Designing a nanobody against a DUF4440 domain-containing protein

The target is a DUF4440 domain-containing protein from Bacillaceae: MDTDFAVLQNTFKKLEECLLQPEIRKSAEELDQLLADDFLEITSTGKRKDKRDCMDGLDIPEMKLSHFSIRILGEGIVQTIYTIQIFERKTLRSSIWRFDGLRWQMIFHQGTVAE

The starting nanobody, numbered sequentially along its chain: DVQLVESGGGLVQAGGSLRLSCAASGFTLRFYIMYWGRQAPGKGREWVSDISPAGSITYYASSVKGRFTISRDNAKNTLYLQMNNLKPEDTALYYCVKLDVPKPGTVGSVWGQGTQVTVSS

This is the structural model for those sequences.
Amino acid sequence: MDTDFAVLQNTFKKLEECLLQPEIRKSAEELDQLLADDFLEITSTGKRKDKRDCMDGLDIPEMKLSHFSIRILGEGIVQTIYTIQIFERKTLRSSIWRFDGLRWQMIFHQGTVAE
Amino acid sequence: DVQLVESGGGLVQAGGSLRLSCAASGFTLRFYIMYWGRQAPGKGREWVSDISPAGSITYYASSVKGRFTISRDNAKNTLYLQMNNLKPEDTALYYCVKLDVPKPGTVGSVWGQGTQVTVSS
């Protein structure tokens, strides 16, 4: 039980970390596999973005992911919760991932500026 | 019946290589996160590596990173572990694991019987 949950948690942590890599974010093929067609993001500045908006690749400074955890919200529905640190700024992040019978894809992401 | 059958183990000298296979039946491999675990004599089970359903995301325990490569062939319903530069501490029973789709309150798994890897110094 504990080993199974730890494997699952690490797997989703790695999926989130992959989406932080410039190579992944510049690849339409990789993004198509990781983001659902109905993907929605609410940015930490309050903007709504969809899957097409994410295909623009961004130059992102070094980001440190910490305090990673998951919650199982339903069968085939996992929420990730973590902190992203860039220099002195922190954001709290959450994503919802859905298994569609074939693969896990992110359907929702939201960032919130933390104190 | 869900079954996982491992093969490819054996006796090998330190520095050698082995390729493990895990044949899956009773379910469609491509729908699941799959992983390899191992159990050394007298020790608990240790997670070794896992791989996403499509194969694009892989993860490794620090003790094997750079030496082991997990892969899958979803068309053949088979999972693999390429093990290079083997060390005596890699000696263990190696088994593949199907991690079931999680639901509230549970995460479950199905285990194979394992294939023995023995690395002599």

Every structure here, and every verdict on whether binding rises, falls or holds, is computed rather than measured.

Round 1. Does S56G/G108D hurt the nanobody's binding? Prediction: yes, severely. The binder's Ser56, in CDR2, has no steady target contact, and its Gly108, in CDR3, only grazes target Asp4. With both replaced, no reliable bound arrangement emerges. Aspartate may repel Asp4, or glycine may loosen CDR2, but this round cannot separate the two.

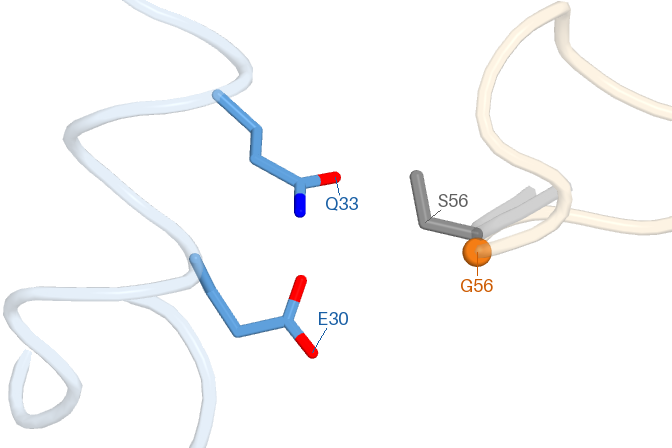
S56G laid onto the earlier pose near target Glu30 and Gln33, with the old side chain gray, the new one orange and target residues blue. Here and below, any dashes link polar atoms that lie close in one sampled model; a bond that most other predictions lack is treated as absent in the text.

Round 2. True or false: F31N strengthens binding to the target. Prediction: false; binding gets much weaker. Phe31, in CDR1, rests against target Phe99, Gly101 and Leu102, whereas the asparagine variant cannot be placed with confidence. The starting design probably depends on nonpolar contact that a small amide cannot supply.

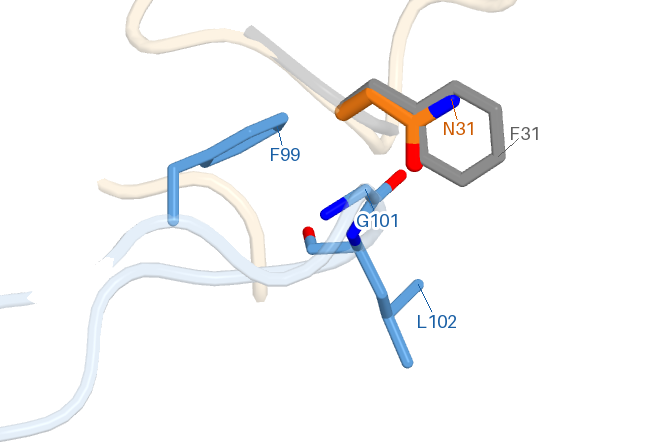
F31N laid onto the earlier pose, with target Phe99, Gly101 and Leu102.

Round 3. If the best design so far acquires P102F, which way does binding move? Prediction: sharply downward, most likely. Pro102, in CDR3, nestles among target Leu8, Ile72 and Trp104, and its backbone hydrogen-bonds to that of Gly76. Phenylalanine leaves no convincing complex. The site is hydrophobic, but a large, rigid ring may simply not fit.

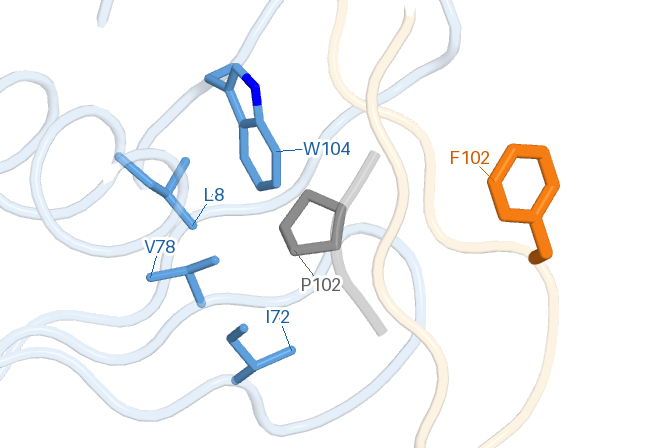
P102F laid onto the earlier pose, with target Leu8, Ile72, Val78 and Trp104.

Round 4. Does S52D/P104A hurt binding? Prediction: no, it helps greatly, and both substitutions are kept. Position 52, in CDR2, has no steady contact before or after. In CDR3, Pro104 lies against target Gly74, while alanine just brushes Glu75. Elsewhere, binder Tyr35 reaches target Thr3, and binder Ser109 gains a backbone hydrogen bond to target Asp4. Removing proline may let CDR3 settle better, though neither substitution can claim the gain alone.

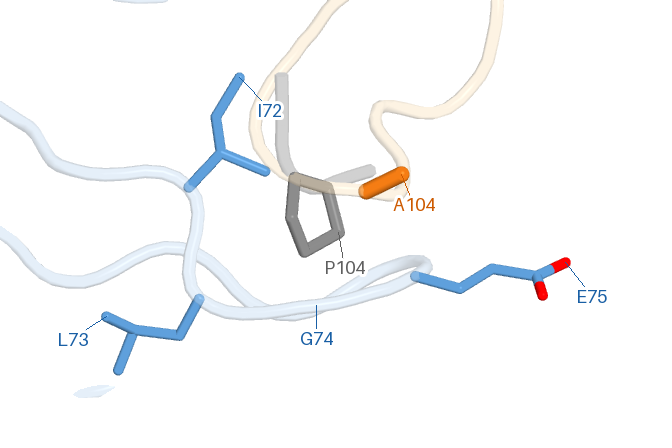
P104A with target Ile72, Leu73, Gly74 and Glu75.

Round 5. True or false: L99H strengthens binding. Prediction: false; binding falls steeply. Leu99, in CDR3, sits against Asp4 and Leu8 on the target's first helix, and with histidine the binder's placement becomes uncertain. A flat, polar ring is presumably a poor partner for Leu8.

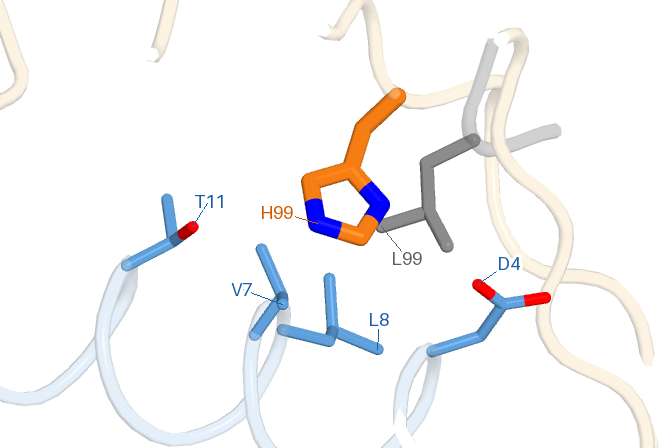
L99H with target Asp4, Val7, Leu8 and Thr11.

Round 6. Suppose the best design so far acquires F31N/G108D: where does binding go? Prediction: far downward. Beforehand, binder Phe31 contacts target Leu102 and binder Gly108 skims target Asp4; afterward there is no dependable complex to inspect. Lost nonpolar contact and repulsion between aspartates are both plausible causes.

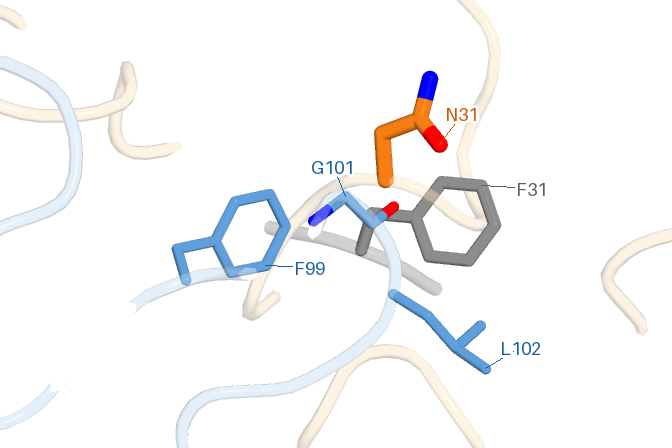
F31N with target Phe99, Gly101 and Leu102.

Round 7. Does F31N/G55R hurt binding? Prediction: no, it helps, and both substitutions carry forward. Binder Asn31 keeps the contact with target Leu102 and hydrogen-bonds to the backbone of Gly101. In CDR2, where Gly55 has no steady partner, arginine forms a salt bridge with target Glu30 and leans on Leu34. Binder Tyr32 also meets target Phe99, although Ser109 loses its backbone bond to target Asp4. Given how F31N fares earlier, the arginine's new foothold is the likelier source of the gain.

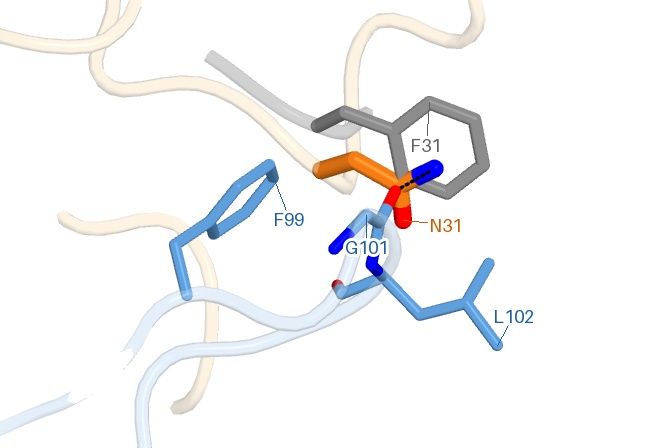
F31N beside target Phe99, Gly101 and Leu102.

Round 8. True or false: A54V strengthens binding. Prediction: true, binding improves, and valine stays. Ala54, in CDR2, makes no steady contact, but valine reaches target Leu15 and Trp104, and binder Arg55 now touches Leu15 too. Covering this hydrophobic patch apparently outweighs the loss of the hydrogen bond from binder Asn31 to target Gly101.

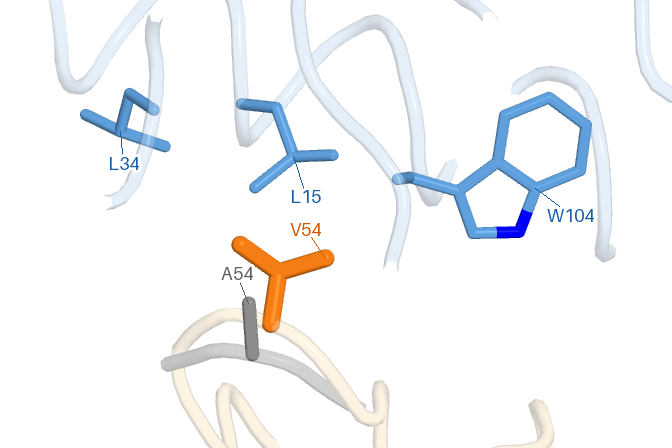
A54V with target Leu15, Leu34 and Trp104.

Round 9. If the best design so far takes on R55G, which way does binding move? Prediction: steeply downward. Glycine gives up the salt bridge to target Glu30 and the packing against Leu15 and Leu34. Binder Tyr32, Val54 and Val101 also part from target Phe99, Leu15 and Glu75, respectively, and the return of Ser109's backbone bond does not compensate. This lone substitution isolates the value of a side chain at 55, which may also steady the wider interface.

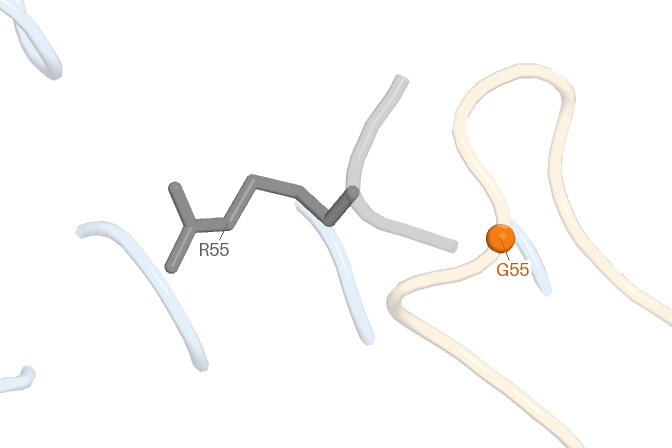
R55G with the old binder laid onto the new pose and no target residue close enough to draw.

Round 10. Does M34L/V107I hurt binding? Prediction: yes, it does. The binder's position 34, in CDR1, has no steady target contact either way. In CDR3, Ile107 keeps valine's contacts with target Asp4, Phe5 and Leu8 and adds Ile72. The contacts do not explain the decline, and they show that touching more of the target need not improve a design.

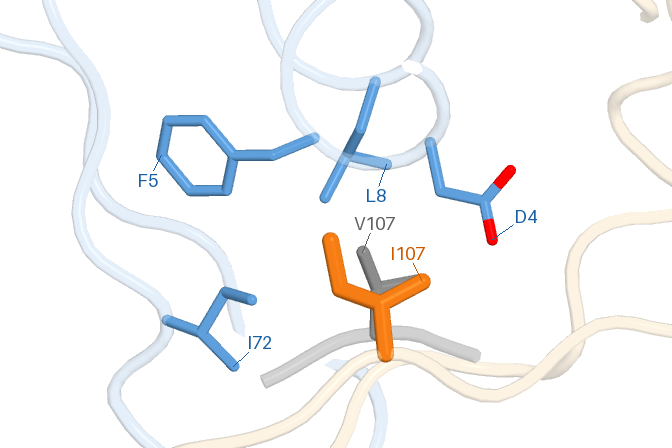
V107I with target Asp4, Phe5, Leu8 and Ile72.

Round 11. True or false: I57L/G108S strengthens binding. Prediction: false; binding is essentially unchanged, and neither substitution is kept. In CDR2, Leu57 settles against target Lys14 and Cys18, which isoleucine only grazes. Binder Ser108, like glycine, hardly reaches target Asp4, while Ser109 regains its backbone bond to that residue. These additions seem to be worth little, or to be offset elsewhere.

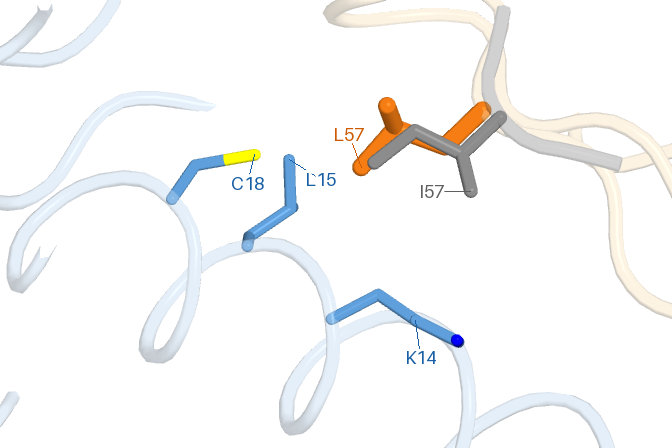
I57L with target Lys14, Leu15 and Cys18.

Round 12. Imagine the best design so far with R55I/T58P: where does binding go? Prediction: upward, most likely, and both substitutions are adopted. Ile55 gives up arginine's contacts with target Glu30 and Leu15, keeps Leu34, and adds Cys18 and Gln33. Binder Val54 also gains target Gln33 and Leu34, while binder Asp50 leaves target Val7. Position 58 has no steady contact as either residue, though proline may stiffen CDR2. Close packing appears able to replace the salt bridge, but the credit belongs to the pair.

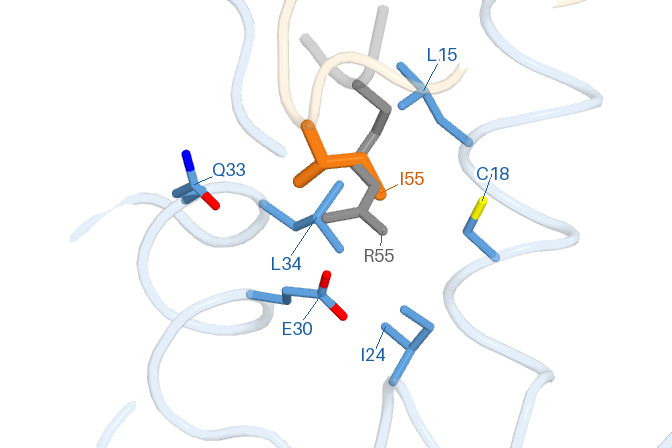
R55I with target Leu15, Cys18, Ile24, Glu30, Gln33 and Leu34.

Round 13. Does K103T/G105I hurt binding? Prediction: yes, badly. In CDR3, Lys103 lies along target Glu75, which threonine scarcely reaches. Gly105 brushes target Ile72, whereas isoleucine presses on Gly74 and Glu75. Contacts shift elsewhere too: binder Asn31 moves from target Leu102 to Phe99, which binder Tyr32 releases. Removing a positive charge near Glu75, or a glycine the loop needs for flexibility, could be responsible.

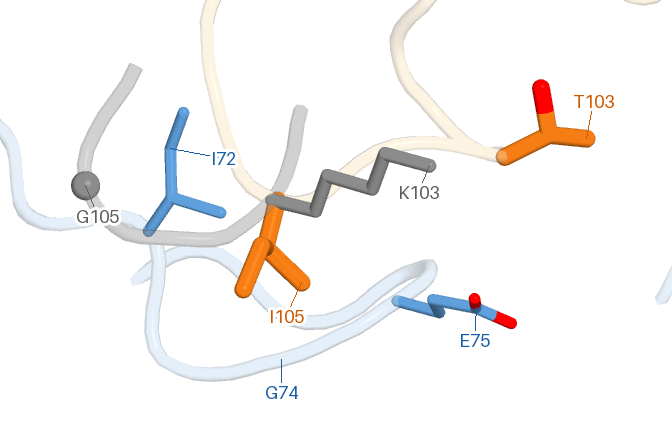
K103T/G105I with target Ile72, Gly74 and Glu75, the old binder laid onto the new pose.

Round 14. True or false: Y32W/I55P strengthens binding. Prediction: false; binding gets far weaker. Binder Trp32 meets target Phe99 just as tyrosine does. Pro55 keeps target Leu34 but trades Cys18 and Gln33 for Leu15, and neighboring Val54 loses target Leu15, Leu34 and Trp104. Proline may distort the tip of CDR2, although a cost from the larger tryptophan cannot be excluded.

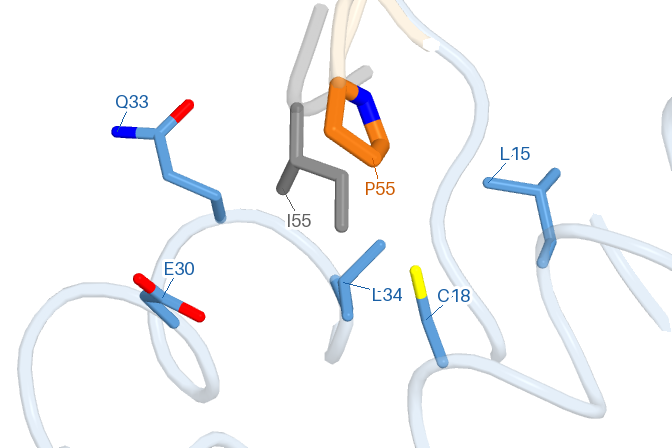
I55P with target Leu15, Cys18, Glu30, Gln33 and Leu34.

Round 15. If the best design so far acquires P53H/G108R, which way does binding move? Prediction: downward, most likely. Pro53, in CDR2, lightly touches target Thr11 and Trp104. Histidine packs against Trp104, but binder Val54 loses its own contact there. Binder Arg108 only skims target Asp4, as glycine does, despite its complementary charge. Histidine may be displacing a better partner, though neither substitution is tested alone.

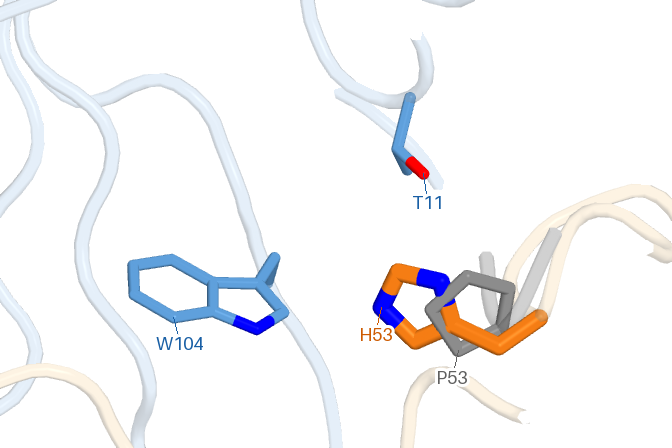
P53H with target Thr11 and Trp104.

Round 16. Does I55V/P102E hurt binding? Prediction: no, binding is essentially unchanged, and the pair is not kept. Val55 holds target Leu34 but loses Cys18 and Gln33. Glu102 gives up proline's hydrophobic contacts and backbone hydrogen bond, merely grazing target Glu75, and binder Val101 and Lys103 lose their previous contacts. However, binder Ile33 gains target Phe12 and Trp104, and Val101 finds target Leu8. This repacking may compensate, suggesting that proline is not the only way to cover the patch.

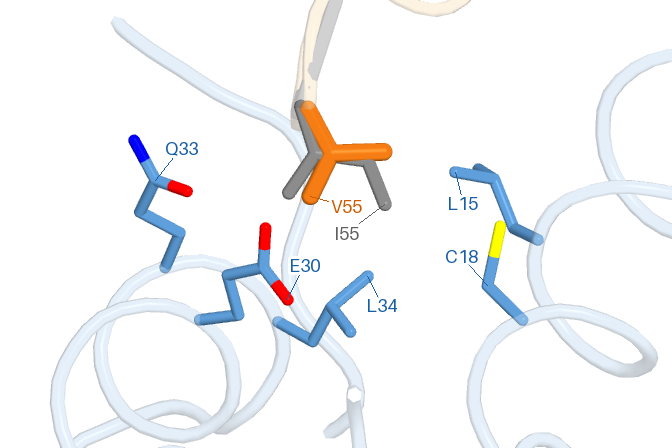
I55V with target Leu15, Cys18, Glu30, Gln33 and Leu34.

The best design overall comes from round 12 and carries F31N/S52D/A54V/G55I/T58P/P104A. It has a confidently modelled interface and is predicted to bind far better than the start: DVQLVESGGGLVQAGGSLRLSCAASGFTLRNYIMYWGRQAPGKGREWVSDIDPVISIPYYASSVKGRFTISRDNAKNTLYLQMNNLKPEDTALYYCVKLDVPKAGTVGSVWGQGTQVTVSS

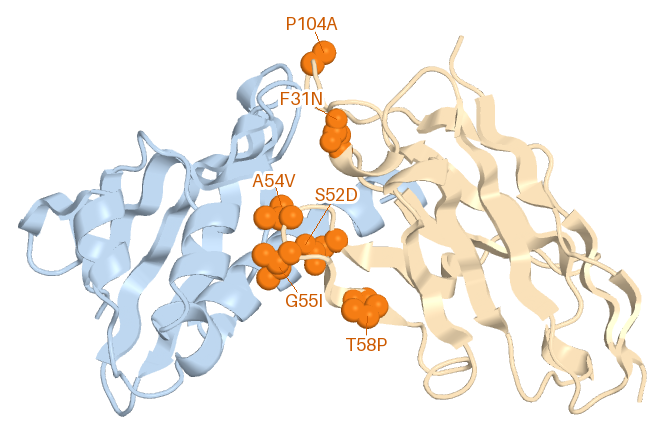
The final complex, with the target pale blue, the binder pale orange and side chains that differ from the start as orange spheres.

What, then, does this target want? The predictions favor compact hydrophobic side chains on its helices and around its Trp104. In CDR2, that means Val54 and a side chain such as isoleucine at 55, together covering target Leu15, Cys18, Gln33 and Leu34; arginine at 55 also serves, reaching target Glu30. In CDR3, Leu99, Pro102 and Val107 surround target Leu8, while Val101 and Lys103 meet target Glu75. Binder Tyr35 and Ser109 supply hydrogen bonds to target Asp4, and Tyr32 offers an aromatic ring to target Phe99. The binder's Asp52 and Ala104 are favored as a pair.

In the binder, the predictions disfavor histidine at 99, phenylalanine at 102 and glycine at 55. Proline at 55, a charge at 108 and K103T/G105I are suspect, though seen only in paired substitutions. Asparagine at 31 fares well only alongside a target-contacting side chain at 55, so the safer course is to secure that foothold before giving up Phe31.